Client: The target is General stress protein 16U.

Its sequence: MTISLAKGQKVDLTKTNPGLSKVVVGLGWDTNKYDGGHDFDLDSSVFLLDAAGKCASPNDFIFYNQLEGGNGSVVHSGDNLTGAGEGDDENVKVNLSAVPANIDKISFVITIHDAEARSQNFGQVSNAFVRIVNEETNEELIRYDLAEDFSIETAIIAGELYRHNGEWKFSAIGSGYQGGLARIATDYGLQVG

The starting minibinder: DESEEERKRRRRERSREELMIYFVNVLRVEYPNMSAKDKVKAVDEFLDDPEAFKTMDKYLPNQKDKKVRKAFKKEMIEGLKEYVENQ

Modelled complex:
Amino acid sequence: MTISLAKGQKVDLTKTNPGLSKVVVGLGWDTNKYDGGHDFDLDSSVFLLDAAGKCASPNDFIFYNQLEGGNGSVVHSGDNLTGAGEGDDENVKVNLSAVPANIDKISFVITIHDAEARSQNFGQVSNAFVRIVNEETNEELIRYDLAEDFSIETAIIAGELYRHNGEWKFSAIGSGYQGGLARIATDYGLQVG
Amino acid sequence: DESEEERKRRRRERSREELMIYFVNVLRVEYPNMSAKDKVKAVDEFLDDPEAFKTMDKYLPNQKDKKVRKAFKKEMIEGLKEYVENQ
């Protein structure tokens, strides 16, 4: 049975699901149809964060084009749940037990490409969500539908996987930011060009 | 209406911002004692070599095409120069 989350809510994953390791983190959104400007180009990115909340290495920045991080434990993939991924726009596979010990959090971010040049923001994006699926059983464990007003923001932190007392938990974040991917990458300790 | 496959293709083509962030930070970590100017020169020389692109098939489709490599190199060097100017 899926646990539906509200902003700020934190839930156990591995403590309440013994043996859980392989998950698929599904990210999705809807955009308005063309209404006088450019189409929306949304991307998702994954940041592996140390205890200081920073990427310790550029390899901890994971994005579309099948780059891997966490020694292969986190994979941003165009490959999806075959026949089952029709609701997700992007998927990230995570093997929780294989995540290196120095990684404290895994942050899932959605951004709008060229938002400022196109006068776009998340106020025109609807039905944004993050969900976690047990890869082995294909059972949806948790879902967070972002219902917040993002009328000026161009980047969103949808949620975080994080360690707590030797277990993995999920936090529904739902925080919006101006400045797009560059803002988030900078906050996580990466230089942007 | 844009198909799901077409949306995925567009994402692959527009992931250049992510690639720039990745490469800028690889250069920062791997060559910390090299000046930003010398980093630009090193990347310029590196990307003149077609062998540099053999491991990038996933990130730069059609990299065997000289025009594709040339366009990619131009974008990378322009982005890296902007980084240098903001130091």
């Amino acid at each position: 049975m899926t646990i539906s989350l509200a902003k700020g809510q934190k839930v156990d994953l591995t403590k309440t699901n013994p043996g859980l390791s392989k998950v698929v983190v599904g990210l999705g959104w809807d955009t308005n149809k063309y209404d006088g400007g450019h189409d929306f180009d949304l991307d998702s990115s994954v940041f592996l964060l140390d205890a200081a909340g920073k990427c310790a290495s550029p390899n901890d920045f994971i994005f579309y084009n099948q780059l891997e991080g966490g020694n292969g434990s986190v994979v941003h993939s165009g490959d999806n749940l075959t026949g089952a991924g029709e609701g997700d726009d992007e998927n990230v596979k995570v093997n929780l037990s294989a995540v290196p010990a120095n990684i404290d959090k895994i942050s899932f971010v959605i951004t709008i490409h060229d938002a400022e040049a196109r006068s776009q923001n998340f106020g025109q994006v609807s039905n944004a969500f993050v969900r976690i699926v047990n890869e082995e059983t294909n059972e949806e464990l948790i879902r967070y539908d972002l219902a917040e007003d993002f009328s000026i923001e161009t980047a969103i932190i949808a949620g975080e996987l994080y360690r707590h007392n030797g277990e993995w938990k999920f936090s529904a974040i739902g925080s919006g930011y101006q400045g797009g991917l560059a803002r988030i990458a900078t906050d996580y300790g990466l230089q942007v060009g | 209406d844009e198909s799901e496959e077409e949306r995925k293709r567009r994402r692959r083509e527009r992931s250049r911002e992510e690639l720039m962030i990745y490469f800028v930070n690889v250069l920062r970590v791997e060559y910390p004692n090299m000046s930003a100017k010398d980093k630009v020169k090193a990347v310029d020389e590196f990307l003149d070599d077609p062998e540099a692109f053999k491991t990038m098939d996933k990130y730069l489709p059609n990299q065997k095409d000289k025009k594709v490599r040339k366009a990619f190199k131009k974008e990378m060097i322009e982005g890296l120069k902007e980084y240098v100017e903001n130091q």

Consultant: All structures and binding effects here are predicted rather than measured, and may be mistaken.

Client: The first trial makes two swaps in the binder's first helix, R12→K and R14→W. What happens?

Consultant: The modelled interface holds about level, so the starting design remains the current lead. Position 12 has no lasting contact either way. Binder R14 forms salt bridges with target D41 and D43 and hydrogen-bonds to the backbone of target L42. Tryptophan gives those up but still rests against target D43 and H113, so its broad ring may compensate.

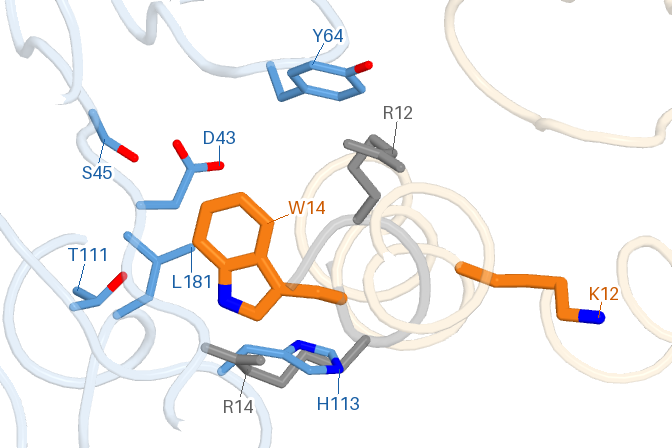
R14→W and R12→K near target D43, Y64 and H113, with old side chains gray, new ones orange and target residues blue. Only one of the repeated predictions is pictured each time, with dashes for its possible hydrogen bonds; the text counts only contacts that most of the models share.

Client: What about V29→I in helix 1 with Y83→Q in helix 4?

Consultant: The modelled interface improves, and this becomes the current lead. The larger isoleucine keeps valine's contact with target P58 and also reaches S57. Binder Y83 lies against target Q191 and hydrogen-bonds to it; glutamine makes a backbone hydrogen bond there and also bonds to the backbone of target G193. Either swap could account for the gain.

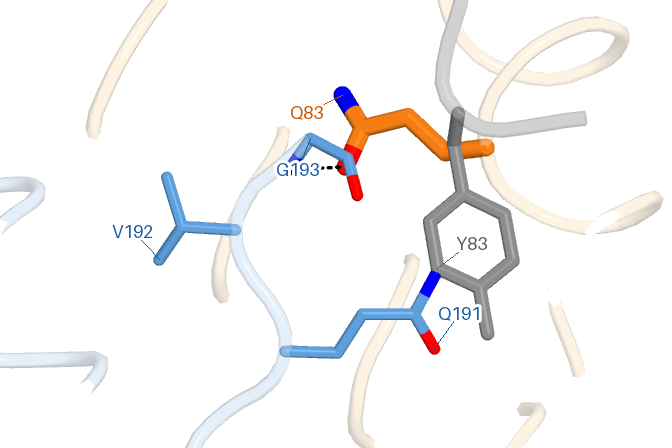
Y83→Q beside target Q191, V192 and G193.

Client: Next come R11→E and E30→F, both in helix 1.

Consultant: The modelled interface deteriorates sharply. In the current lead, binder R11 lies against target Y64, and binder E30 against target P58. The variant cannot be placed reliably, so its contacts are unknown. The charge reversal or the bulky ring could be responsible.

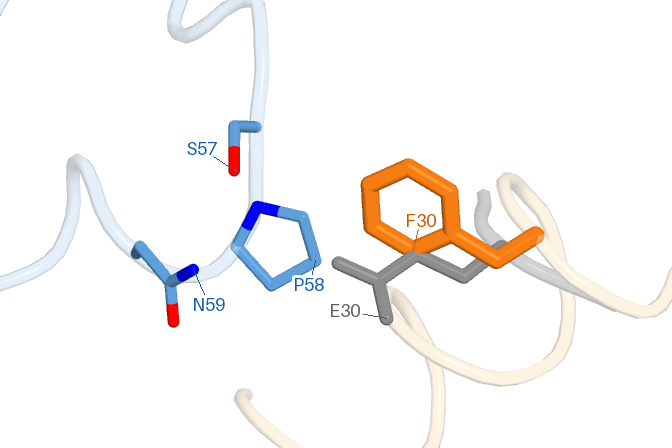
E30→F near target S57, P58 and N59.

Client: And S15→K with N25→Y, in the same helix?

Consultant: Here the modelled interface deteriorates greatly, leaving no dependable arrangement. Binder S15 sits against target Y64, while binder N25 touches target L190 and Q191 and hydrogen-bonds to the latter's backbone. Both replacements are much larger and may crowd these close contacts.

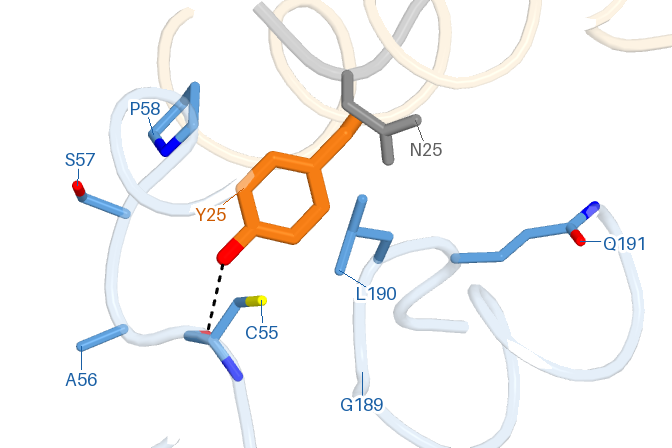
N25→Y among target P58, L190 and Q191.

Client: How do R10→Y and L19→E fare, also in helix 1?

Consultant: The modelled interface deteriorates. Binder R10 trades its salt bridge to target D41 for a tyrosine resting on target D41 and R118. Binder L19 touches target N65, and glutamate hydrogen-bonds to it instead. The binder also shifts, and its Q83 loses the hydrogen bonds to target Q191 and G193. The new contacts apparently fail to repay those losses.

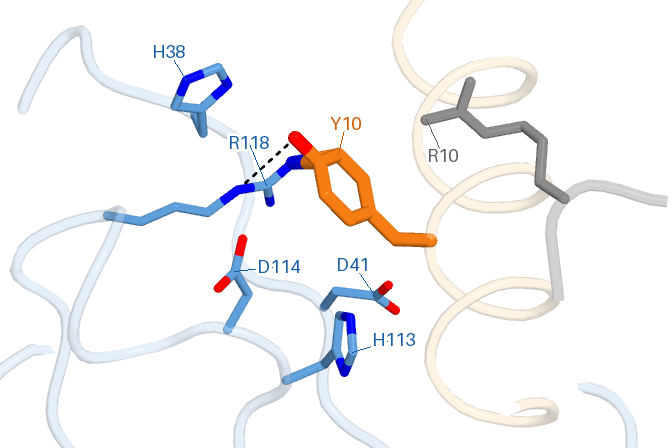
R10→Y near target D41 and R118.

Client: What do K8→F and N25→M do in that helix?

Consultant: They make the modelled interface deteriorate, and the binder's placement becomes uncertain. Binder K8 has no regular partner to lose. Methionine lacks the amide with which binder N25 can bond to the backbone of target Q191. That is a plausible cause, though the phenylalanine may contribute.

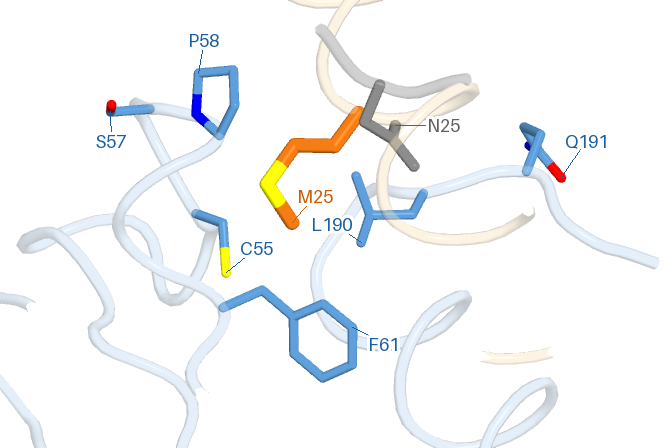
N25→M near target P58, F61, L190 and Q191.

Client: Now the neighbouring swaps I29→N and E30→Y.

Consultant: With these, the modelled interface deteriorates. Both original residues touch target P58, and binder I29 also meets target S57. Polar asparagine may suit the proline ring less well, or tyrosine may be too bulky, but there is no trustworthy structure to settle it.

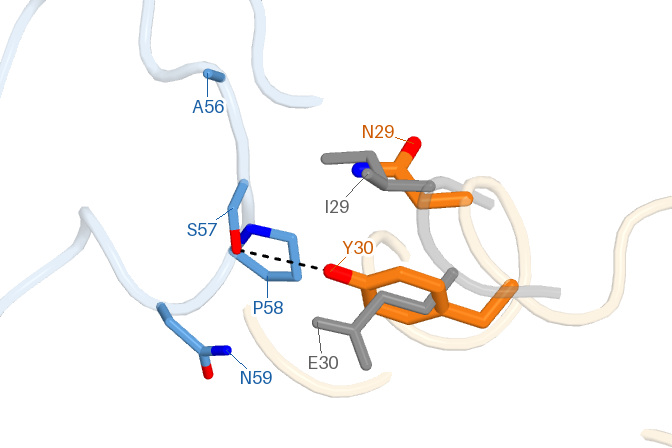
I29→N and E30→Y beside target S57, P58 and N59.

Client: What about R12→A alone?

Consultant: The modelled interface deteriorates. Binder R12 only grazes target Y64, and alanine makes no lasting contact. Far away, binder Q83 loses its hold on target Q191 and G193. The effect seems indirect, since the local contacts don't explain it.

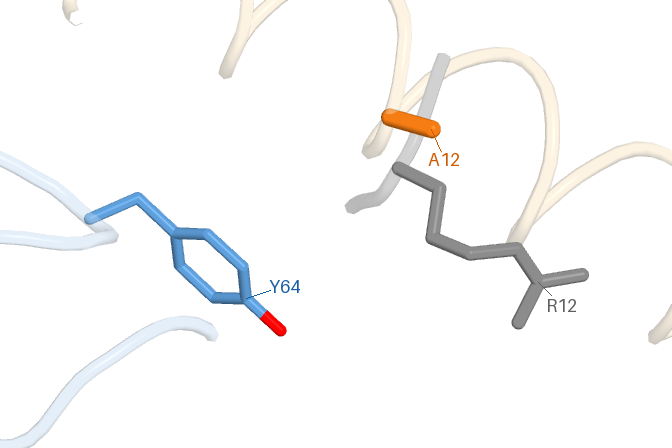
R12→A near target Y64.

Client: This trial pairs K8→F with R14→V.

Consultant: The result is a deterioration of the modelled interface. Position 8 stays out of steady contact. Valine still touches target H113 but loses arginine's contact with target D41 and its bond to the L42 backbone. Tryptophan lost those too at no evident cost, so this position may need a large side chain. The swap at position 8 cannot be cleared of blame, though.

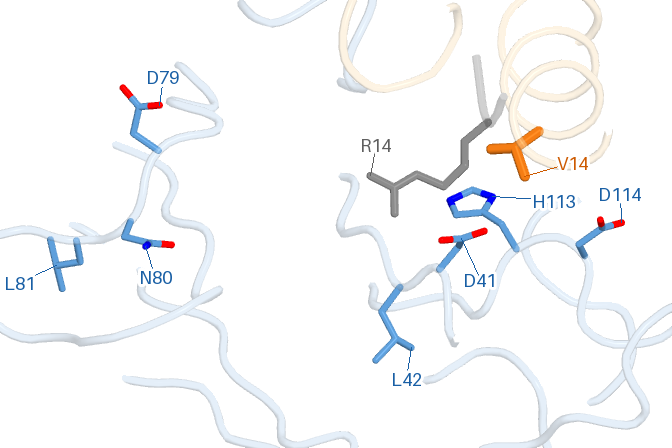
R14→V near target D41, L42 and H113.

Client: And E18→V with R28→D, both in helix 1?

Consultant: The modelled interface deteriorates severely, with no reliable placement. Binder E18 lies against target F61, F63, Y64 and L181, though close to the like charge of target D43. Binder R28 touches target Q191 and bonds to the backbone of G189. Valine removes the repulsion but may be too short, and aspartate cannot donate arginine's hydrogen bond.

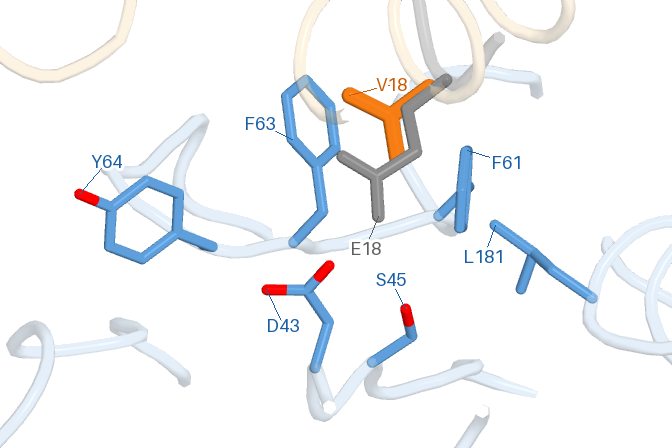
E18→V among target D43, F61, F63, Y64 and L181.

Client: How about S15→A with E18→Q?

Consultant: This pair improves the modelled interface and is carried into the current lead. Alanine keeps serine's contacts with target Y64. Glutamine has glutamate's length without its charge, and as the binder shifts it hydrogen-bonds to target D43 while still touching F63, Y64 and L181. Relief of repulsion is a likely reason, although neither swap is tested alone.

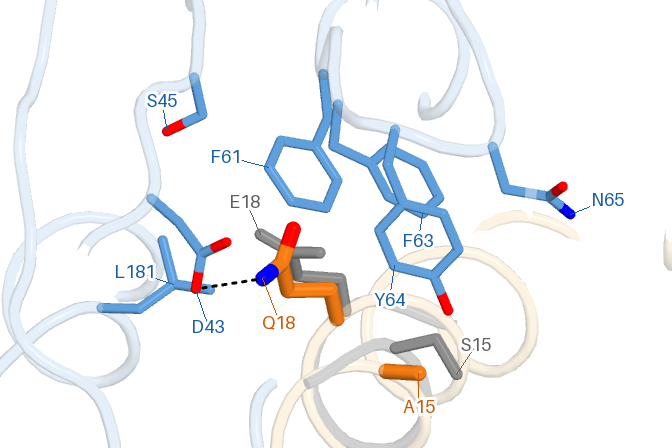
E18→Q and S15→A near target D43, F63 and Y64.

Client: Next, L19→S in helix 1 and K58→A in helix 3.

Consultant: The modelled interface deteriorates by a wide margin. In the current lead, binder L19 covers target F63 and N65, while binder K58 touches target N80 and forms a salt bridge with target E90. The short replacements merely brush the surface, so lost hydrophobic packing and lost charge pairing may both matter.

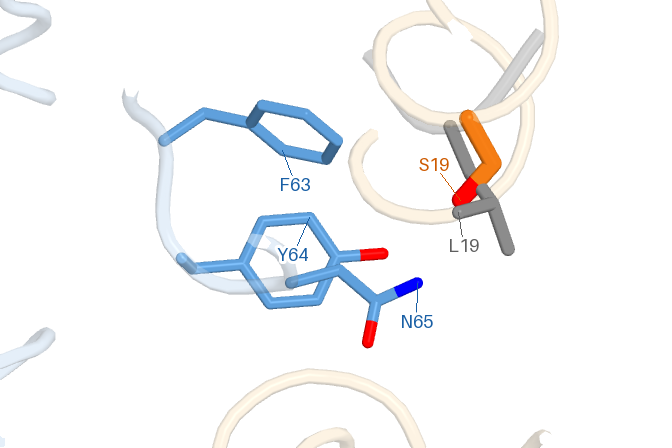
L19→S beside target F63, Y64 and N65.

Client: What follows from N25→L and V26→I in helix 1?

Consultant: A large deterioration of the modelled interface, with no dependable structure. Leucine is close to asparagine in size, but its side chain cannot hydrogen-bond to the backbone of target Q191. Isoleucine may also crowd target P58, which binder V26 touches. Tyrosine, methionine and leucine at position 25 all accompany setbacks, suggesting that the amide matters, though each comes with another swap.

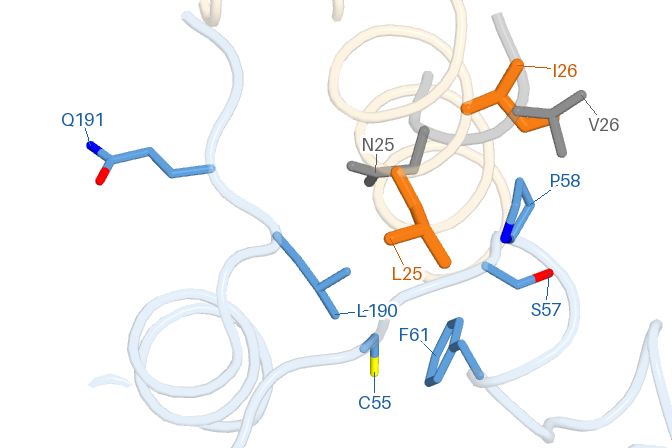
N25→L and V26→I near target P58, L190 and Q191.

Client: What does A71→E do, in helix 4?

Consultant: The modelled interface improves, making this the current lead. Neither residue has a steady contact with the target, but the binder settles differently. Its E17 now meets target L181, its Y22 meets target N59 and its V40 meets target G193. Binder E13 no longer sits near the like charge of target D114, while binder Q18 loses its bond to target D43. The gain may come from this repositioning, but the contacts don't show how the swap causes it.

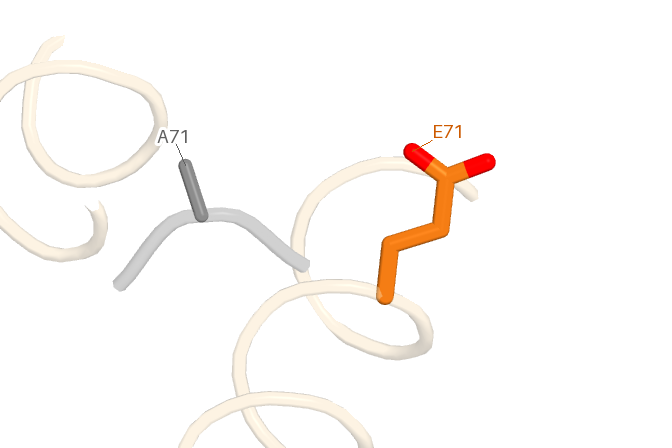
A71→E, with no target residue close enough to be drawn.

Client: And F46→W, in helix 2?

Consultant: That swap makes the modelled interface deteriorate. Neither ring has a lasting target contact, yet the binder shifts. Its Q18 regains the bond to target D43 but leaves F61, its R14 loses the bond to target L42, and its E17 leaves target L181. The larger ring may disturb how the binder's own helices fit together.

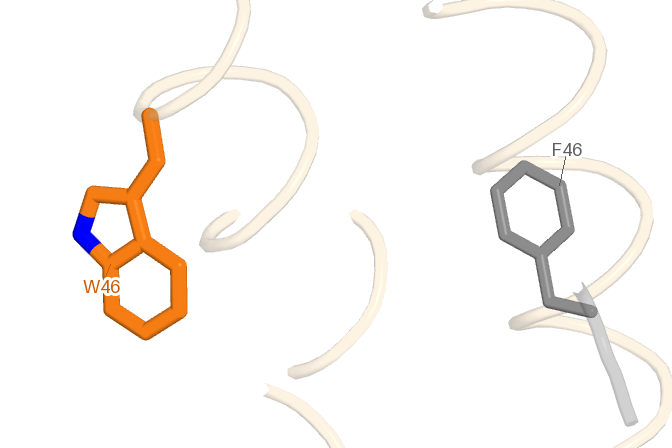
F46→W, with no target residue near enough to show.

Client: What about V68→I and Q83→Y, both in helix 4?

Consultant: The modelled interface deteriorates. Position 68 has no steady contact either way, nor does binder Q83 in the current lead. Tyrosine adds a hydrogen bond to target Q191 and touches G193, but the binder moves, and its first helix loses contacts with target L181, F61 and N59. Added local contacts may not offset a poorer overall fit, and either swap could cause the shift.

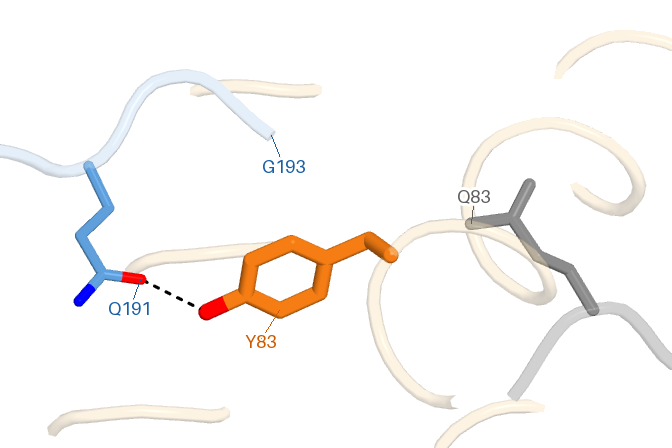
Q83→Y beside target Q191 and G193.

Client: Which design comes out best overall?

Consultant: The one carrying S15→A, E18→Q, V29→I, A71→E and Y83→Q. Its modelled interface improves greatly on the start and is predicted with confidence.

Its sequence: DESEEERKRRRRERAREQLMIYFVNVLRIEYPNMSAKDKVKAVDEFLDDPEAFKTMDKYLPNQKDKKVRKEFKKEMIEGLKEQVENQ

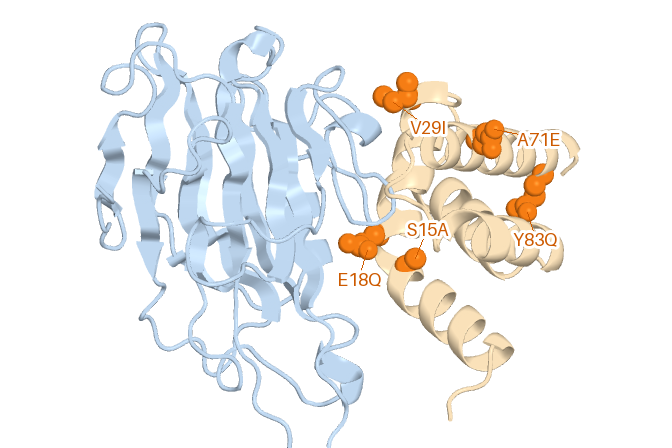
The whole final complex, with the target pale blue, the binder pale orange and the side chains that differ from the start as orange spheres.

Client: So what does this target want from a binder?

Consultant: The predictions favor a first helix that covers the target's hydrophobic surface. Binder L19 lies on target F63, binder I21 among target F61, L181, A185, L190 and V192, and binder Y22 and V26 on target P58. Of these, I21 and Y22 are never varied, so their role rests on contacts alone.

Around that patch, they favor a large residue at binder position 14, such as arginine facing target D41 and D43, a small one at 15, neutral glutamine at 18, and asparagine at 25 for the backbone of target Q191. Glutamate at 71 is favored too, as is isoleucine at 29 paired with glutamine at 83, although none of them keeps a steady contact in the final model.

They disfavor bulk at 15 or 30, valine at 14 or 18, serine or glutamate at 19, acids at 11 or 28, and losing the amide at 25, though all of that comes from paired swaps. R12→A and F46→W are each disfavored alone, so positions with little or no target contact deserve care as well.